Interviewer: How does a nanobody grip a site where exposed strands and loops mix arginines with hydrophobic side chains? The target is a zinc ribbon domain-containing protein from Streptomycetaceae.

Target sequence: MPVRYRAACPDCRASFELTPGALRLAIGASRRTTFYSFTCPECGAAVRKPAGERIVELLSGGGVSTLRLHPTTS

Starting nanobody: QVQLQESGGGLVQAGGSLRLSCAVSGISISKSMWYWYRQAPGKQRELVAIIERGYDPVYADSAKGRFTISRDNTKNTVYLQMDNLKPEDTAVYYCNALWYGRDYWGQGTQVTVSS

Here is the predicted structure of the unmutated complex.
């Protein structure tokens, strides 16, 4: 089953589903440096939103491309 | 149609510099979101640098302080300046865009760093 994420555009208010390839995730040391990004398929708006732990787990688990700003020591 | 074409790769000695270019057609780079990735042989493709509209660039720890992502709207081109290159930077480098809910990829440019 392909993974899909439901999102909404804050500019035009459209709701849609995005594949993991249409999102990006950045994980930093703080809430301000941990975010996800996408573009609206309807109006093209660039959207960046903060990502809490639940969103990070959901997106990274679904294969969203991730940039880690502070790698944890294993 | 949207096209991304990387150039500027090549062979360079450790400590050297390269500037990669991503020539873009079919979309305006000022209105899209841009990324550089790399993929070393036998490894997964990894995100290296992010430039998104309205925000400062963000880099992977392995690239921070050495790589700079930028764009030139008049040339419709995205750049990755790579300084102080190391053998572990050897990879195919790809530019990538998010535009209207889709992602677009170039074909990649090889960067090889010798010791």
């Amino acid at each position: 089953m392909p993974v899909r994420y439901r999102a909404a555009c804050p500019d035009c208010r459209a709701s849609f589903e995005l594949t993991p390839g249409a999102l990006r995730l950045a994980i930093g040391a703080s809430r301000r440096t941990t975010f996800y990004s996408f573009t609206c398929p309807e109006c093209g708006a660039a959207v960046r939103k903060p990502a809490g732990e639940r969103i990070v787990e959901l997106l990274s688990g679904g294969g969203v491309s991730t940039l880690r700003l502070h790698p944890t020591t294993s | 149609q949207v096209q991304l074409q990387e150039s500027g790769g090549g062979l360079v000695q450790a400590g050297g510099s390269l500037r990669l270019s991503c020539a873009v057609s079919g979309i305006s780079i000022s209105k899209s979101m841009w990324y550089w990735y790399r993929q070393a042989p036998g490894k997964q493709r990894e995100l290296v640098a992010i430039i998104e509209r309205g925000y400062d660039p963000v880099y992977a720890d392995s690239a921070k302080g050495r790589f700079t992502i930028s764009r030139d709207n008049t040339k419709n081109t995205v750049y990755l300046q790579m300084d102080n290159l190391k053998p572990e930077d050897t990879a195919v480098y790809y530019c990538n865009a998010l535009w209207y809910g889709r992602d677009y990829w170039g074909q990649g440019t090889q960067v090889t760093v010798s010791s």

Designer: It has to complement charge, shape and exposed backbone together. Every structure and outcome here is a computer prediction, not a measurement. Numbering runs sequentially along each chain, without an antibody scheme. Mutations are always in the binder, and each mutant is built on and compared with the incumbent, the best design so far.

Interviewer: In CDR2, E52 hydrogen-bonds to target S37 and forms a salt bridge with target R48, while V58 rests against target L67 and L69. Does E52W with V58L weaken or strengthen binding?

Designer: It weakens predicted binding, so the starting design stays. W52 lies against R48 without either polar bond, and L58 meets target F35 and L69. Losing the charge pair is a plausible cause, though the mutations aren't separated.

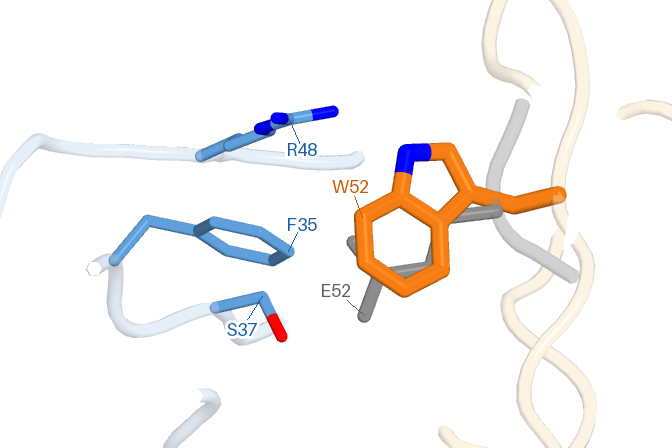
E52W beside target F35, S37 and R48, with the old side chain gray, the new one orange and target residues blue. The close-ups each come from a single predicted structure, whose polar contacts are dashed; some don't hold up in repeat predictions, and the text doesn't count them.

Interviewer: K31 in CDR1 only grazes target G44. Is binding tighter, looser or the same with K31T?

Designer: Looser, in the prediction. T31 sits more closely against G44, and binder V58 gains target F35, so the contacts don't explain the decline.

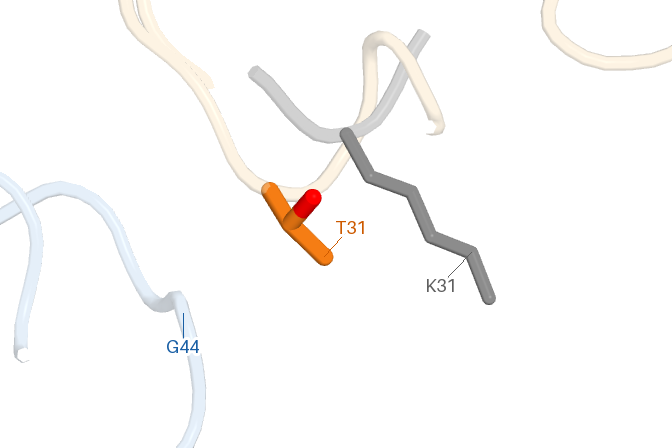
K31T beside target G44.

Interviewer: Return to E52, bonded to target S37 and R48, and V58, against target L67 and L69. Is E52Y with V58K good or bad for binding?

Designer: Bad, by the model. Y52 merely brushes target F35, S37 and R48, and K58 keeps only L69. Removing an acid while adding a positive charge near an arginine probably makes a poor electrostatic match.

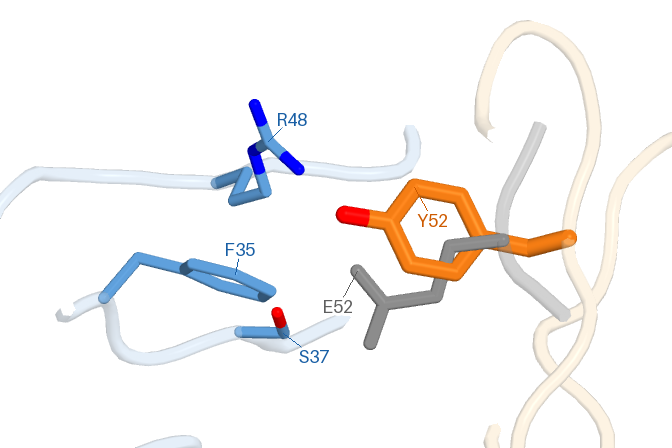
E52Y with target F35, S37 and R48.

Interviewer: G101 in CDR3 hydrogen-bonds through its backbone to target T39, including T39's own backbone. Does G101F compromise recognition?

Designer: Yes, predicted recognition suffers badly. F101 lies against target A22, and the bonds to T39 vanish. Contacts shift elsewhere too, with framework Y37 losing target S65. Glycine probably lets the backbones approach in a way that a bulky ring prevents.

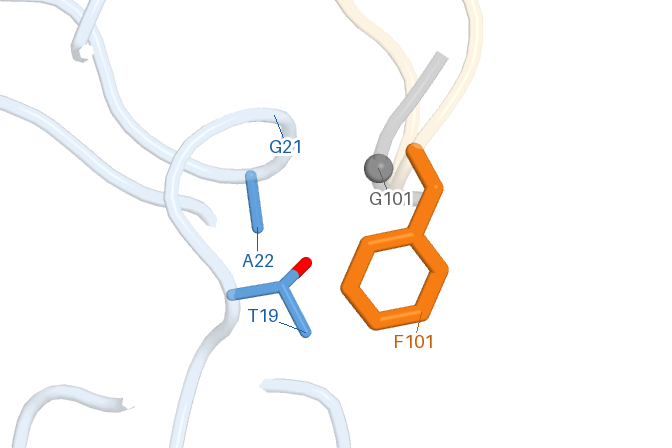
G101F near target T19, G21 and A22, with the old binder superimposed on the new pose.

Interviewer: L98, also in CDR3, nestles against target A22 and R24. Does L98G make the association less stable?

Designer: Yes, it is predicted to be much less stable. G98 only skims target T39, and binder D103 loses target G21. Removing the leucine likely leaves a gap and makes the loop floppier.

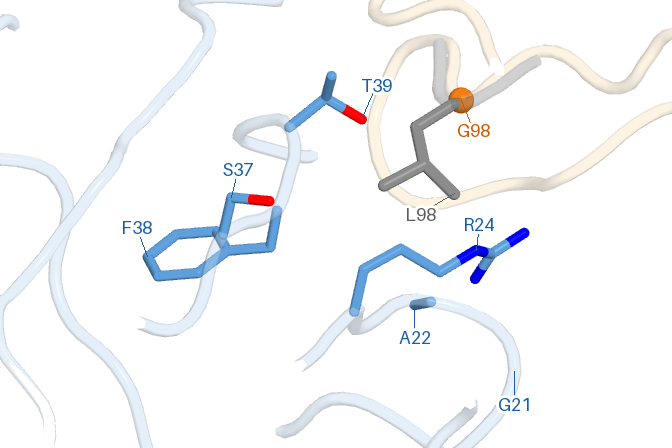
L98G among target G21, A22, R24 and T39.

Interviewer: V58 contacts target L67 and L69, and D103 in CDR3 contacts target G21. Does V58D with D103P weaken or strengthen binding?

Designer: It strengthens predicted binding, and this mutant becomes the incumbent. D58 forms a salt bridge with target R48 and keeps L69, while P103 retains G21. Binder L47 gains target S65, and binder I50 gains target F35. Another acid may suit R48, and proline may stiffen the loop, but neither mutation can claim the credit alone.

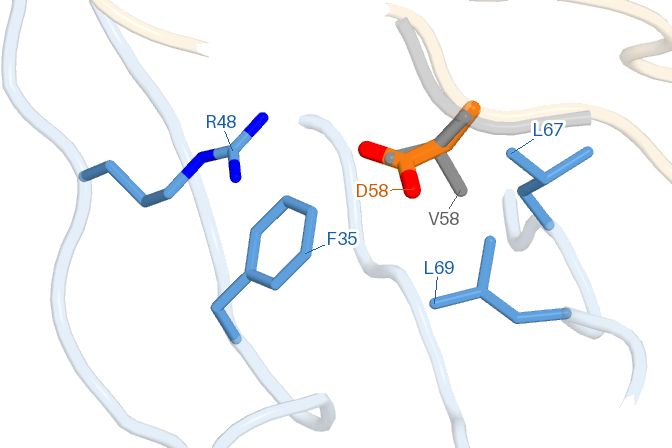
V58D with target F35, R48, L67 and L69.

Interviewer: Y35 in CDR1 leans on target R24. Y100 in CDR3 covers target P41 through G44 and hydrogen-bonds to T39 and C43. What's the verdict on Y35S with Y100D?

Designer: Far looser, as predicted, and the model can't place the binder reliably. Both mutations replace a broad ring with a small polar group, probably sacrificing packing, and the aspartate might also repel target E42.

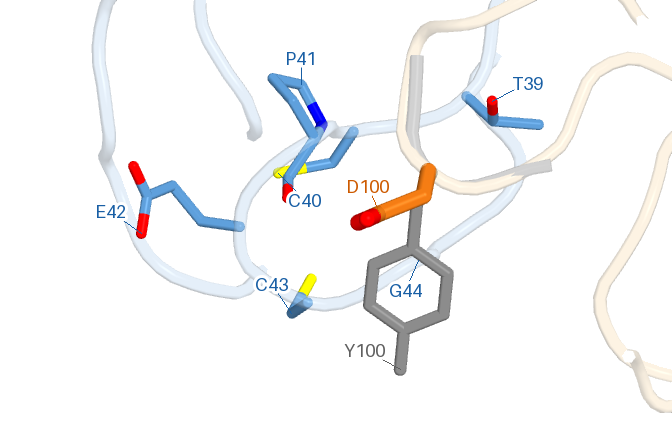
Y100D beside target T39 through G44.

Interviewer: Y59 in CDR2 lightly brushes target L67, R68 and L69, and G101 bonds to target T39. Is Y59I with G101F good or bad for binding?

Designer: Very bad in the prediction, with no trustworthy arrangement of the complex. G101F is damaging by itself, so this says little about Y59I.

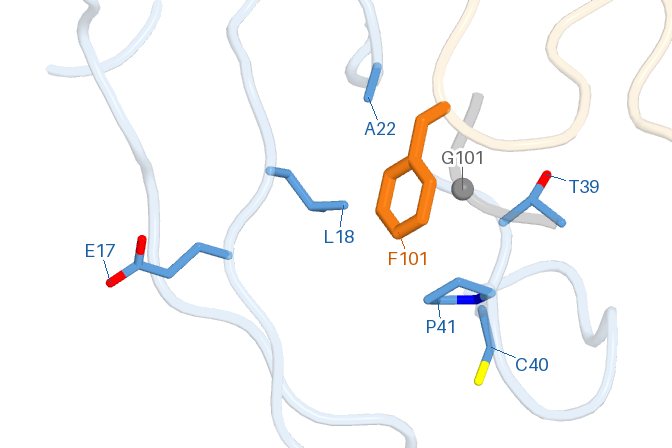
G101F near target L18, A22, T39 and P41.

Interviewer: M33 in CDR1 lies across target S37, F38, T39 and A46. Does M33D compromise recognition?

Designer: No, predicted recognition improves, and M33D joins the incumbent. D33 has only faint contact with T39 and A46, but binder R53 gains a hydrogen bond to the backbone of target G44. The shorter, acidic side chain may help R53 settle there. Evidently a residue can touch less while the design ranks higher.

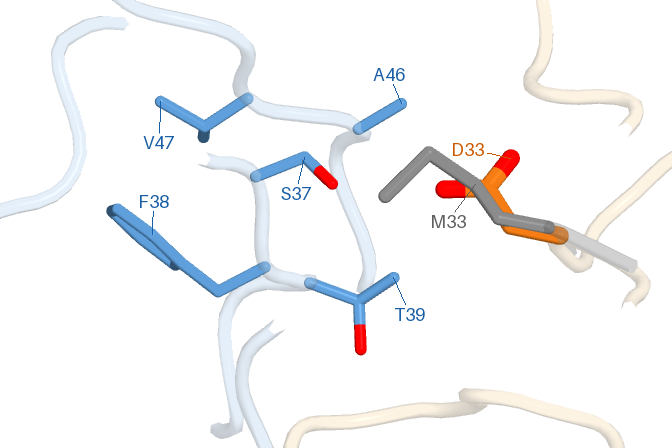
M33D with target S37, F38, T39 and A46.

Interviewer: W34 in CDR1 has no consistent contact with the target. Does W34F make the association less stable?

Designer: No, predicted stability is about the same, and the incumbent keeps W34. F34 makes no lasting contact either, so this aromatic swap probably leaves the binding surface intact.

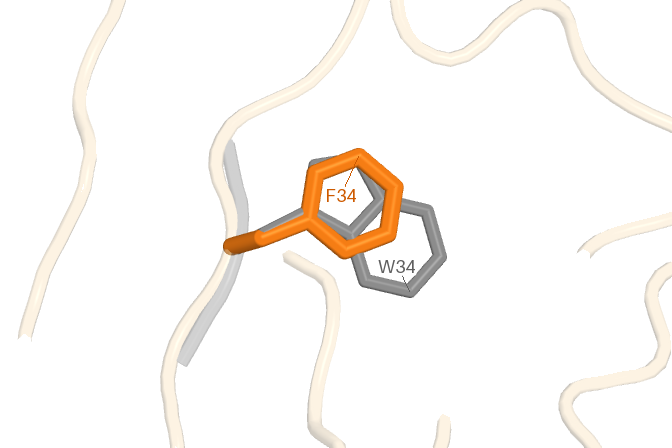
W34F, with no target residue close enough to draw.

Interviewer: Y55 in CDR2 rests on target R48, and G101 pairs with the backbone of target T39. Does Y55F with G101S weaken or strengthen binding?

Designer: It weakens modelled binding. F55 still meets R48. S101 touches target P41 and keeps a hydrogen bond to T39, but the backbone-to-backbone pairing goes, and binder P103 loses target G21. I suspect the serine, although Y55's missing hydroxyl could matter too.

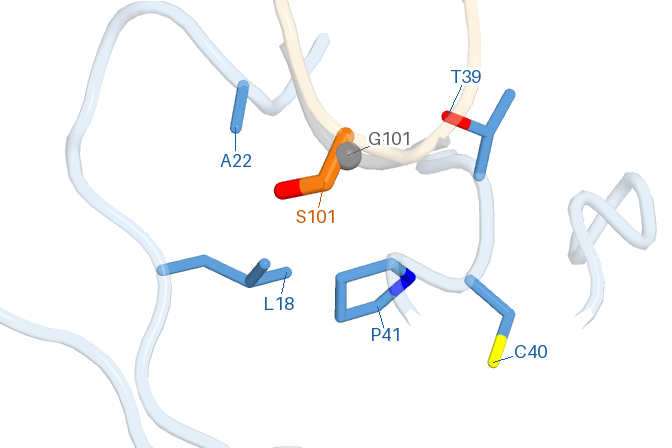
G101S near target L18, A22, T39 and P41.

Interviewer: Take Y59, at the fringe of target L67 through L69, and G101, bonded to target T39. Tighter, looser or the same with Y59N and G101R?

Designer: Predicted binding is far looser, and no dependable pose emerges. Arginine plausibly crowds the backbone pairing, though Y59N's share is unknown.

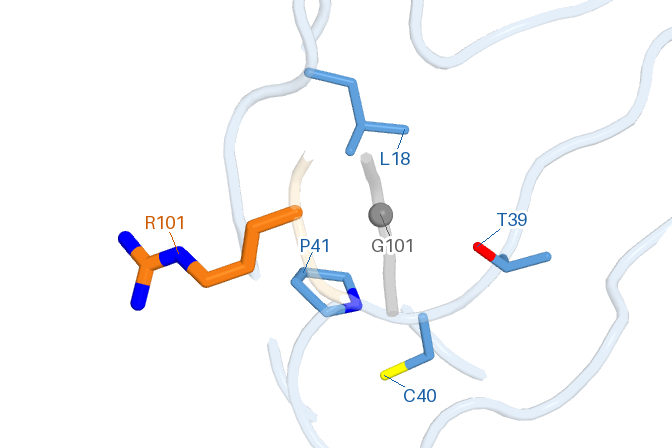
G101R near target L18, T39, C40 and P41, with the mutant superimposed on the earlier pose.

Interviewer: Y100 spans target P41, E42, C43 and G44, with its backbone bonded to T39. Is Y100K good or bad for binding?

Designer: Very bad, the model predicts. K100 keeps the T39 bond and P41 but loses E42 through G44, forming no salt bridge with E42. A thin, flexible chain apparently can't cover this loop as a flat ring does.

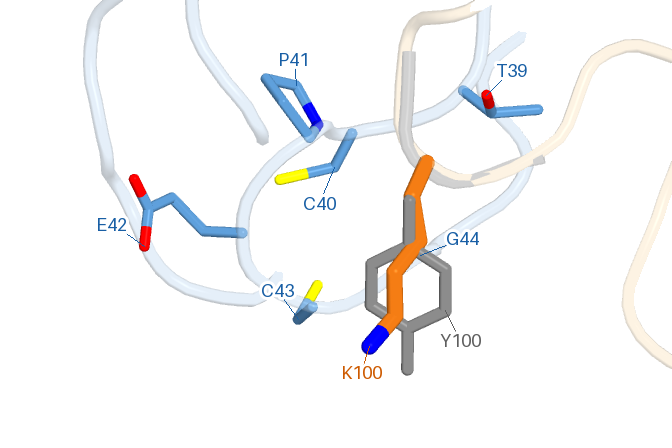
Y100K beside target T39 through G44.

Interviewer: D58 pairs with target R48 and touches L69, while Y100 covers that same target loop. Does D58E with Y100F compromise recognition?

Designer: No, predicted recognition is essentially unaffected, and the incumbent stands. F100 preserves the tyrosine's contacts, suggesting the hydroxyl is dispensable. E58 loses the salt bridge and just grazes target L67 and L69. So that bridge may not be essential, unless the two mutations offset each other.

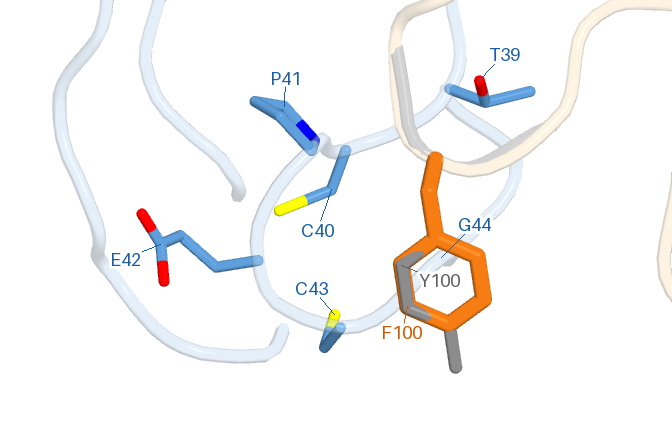
Y100F beside target T39 through G44.

Interviewer: Y55 lies against target R48. Does Y55A make the association less stable?

Designer: Yes, far less stable in the prediction, and the binder's placement becomes uncertain. An aromatic face can stack against arginine's flat, charged end. Alanine can't, which probably explains the loss.

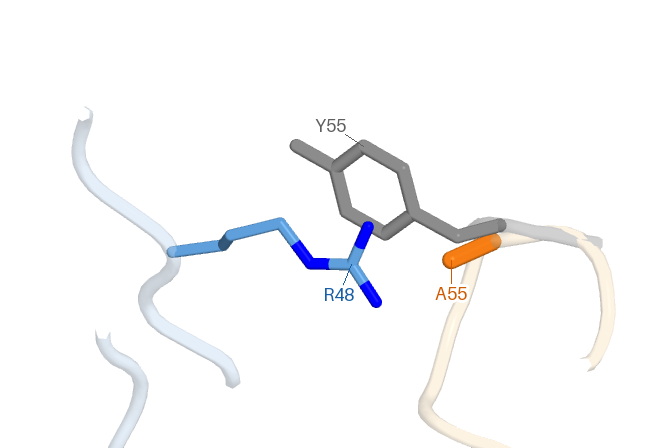
Y55A beside target R48, with the mutant superimposed on the earlier pose.

Interviewer: R53 in CDR2 bonds to target G44's backbone and contacts A46, and Y100 covers target P41 through G44. Does R53L with Y100H weaken or strengthen binding?

Designer: It sharply weakens predicted binding, leaving no credible pose. Leucine's side chain can't donate that hydrogen bond, and histidine is smaller and more polar than tyrosine. Either could be responsible.

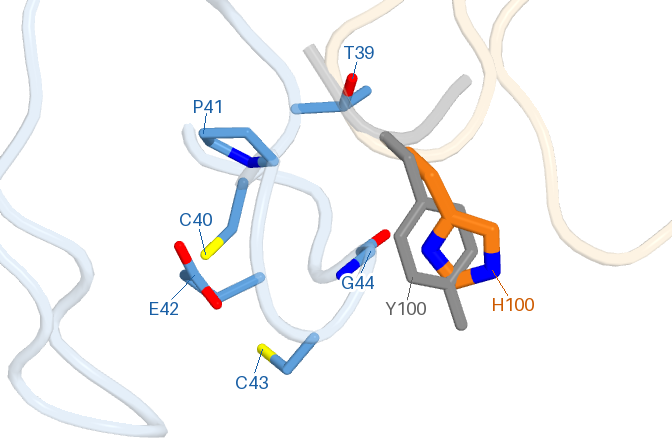
Y100H beside target T39 through G44, with the mutant superimposed on the earlier pose.

Interviewer: Y35 meets target R24, and G101 bonds to target T39. Your verdict on Y35V with G101K?

Designer: Far looser, by prediction, with the geometry unresolved. Valine removes a ring from beside R24, and lysine likely crowds T39. Their effects can't be separated.

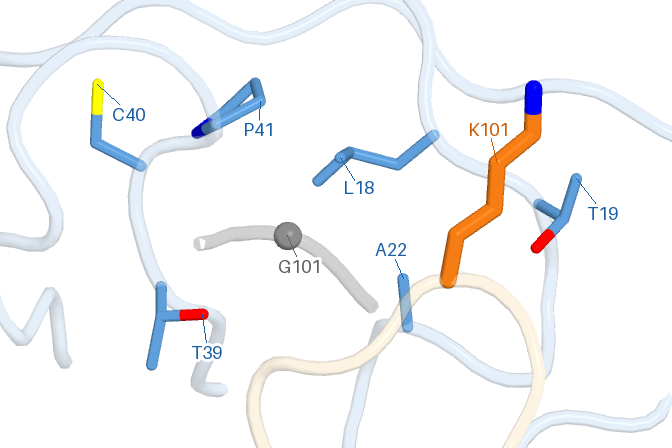
G101K near target L18, A22, T39 and P41, with the mutant superimposed on the earlier pose.

Interviewer: In CDR1, K31 skims target G44, and S32 has no regular target contact. Is K31A with S32A good or bad for binding?

Designer: Good, in the prediction, and both enter the incumbent. A31 still only skims G44, and A32 stays out of contact, so the contacts offer no explanation. The loop's shape may be involved, but since K31T fares worse, simply removing the lysine is an unlikely answer.

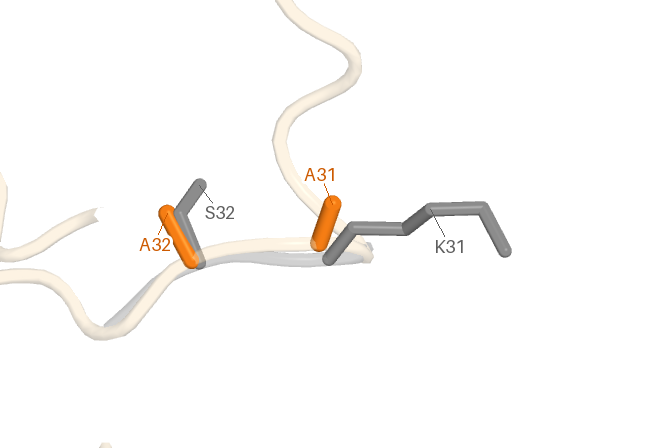
K31A and S32A, with no target residue close enough to draw.

Interviewer: Y55 rests on target R48, and Y100 on target P41 through G44. Does Y55E with Y100W compromise recognition?

Designer: Yes, predicted recognition is severely compromised, and the model finds no convincing fit. Losing the ring at 55 may suffice, as with Y55A, despite glutamate's complementary charge. Tryptophan at 100 can't be judged separately.

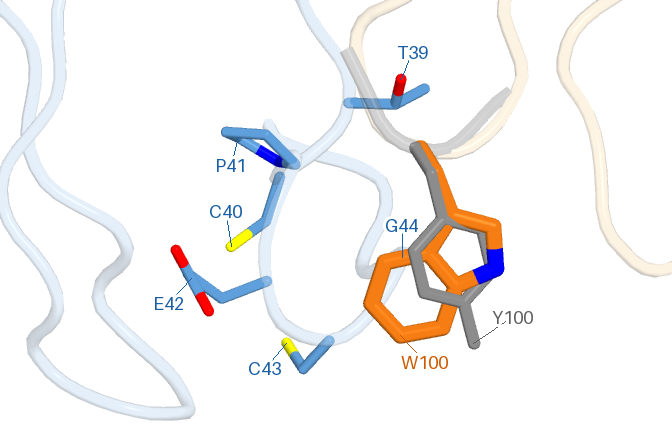
Y100W beside target T39 through G44, with the mutant superimposed on the earlier pose.

Interviewer: Which design comes out best overall?

Designer: The one carrying K31A, S32A, M33D, V58D and D103P. Its predicted binding is far better than the start's, and its interface is modelled with confidence.

Final sequence: QVQLQESGGGLVQAGGSLRLSCAVSGISISAADWYWYRQAPGKQRELVAIIERGYDPDYADSAKGRFTISRDNTKNTVYLQMDNLKPEDTAVYYCNALWYGRPYWGQGTQVTVSS

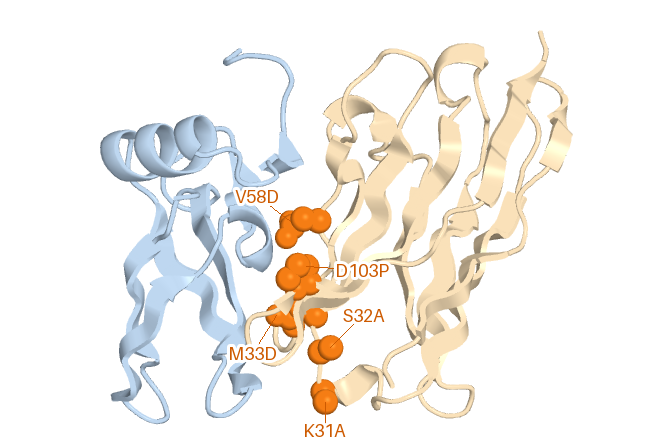
The final complex, with the target pale blue, the binder pale orange and side chains differing from the start as orange spheres.

Interviewer: What does this target want from a binder?

Designer: In CDR3, the predictions favor glycine at 101 to pair with target T39, tyrosine or probably phenylalanine at 100 over target P41 through G44, and leucine at 98 against target A22 and R24.

Around target R48, they favor an aromatic ring at binder position 55 alongside E52 and D58, though the acids' evidence comes from paired mutations. They also favor aspartate over methionine at 33, with R53 reaching target G44. The alanines at 31 and 32 help as a pair, and P103 comes with D58.

The best model also holds target R24 with Y35, Y37 and N96, and target L67 with L47 and I50, but none of those binder residues is tested alone.

The predictions argue against bulk at 101, stripping the side chain at 98, and giving up the rings at 55 or 100, even for a seemingly complementary charge.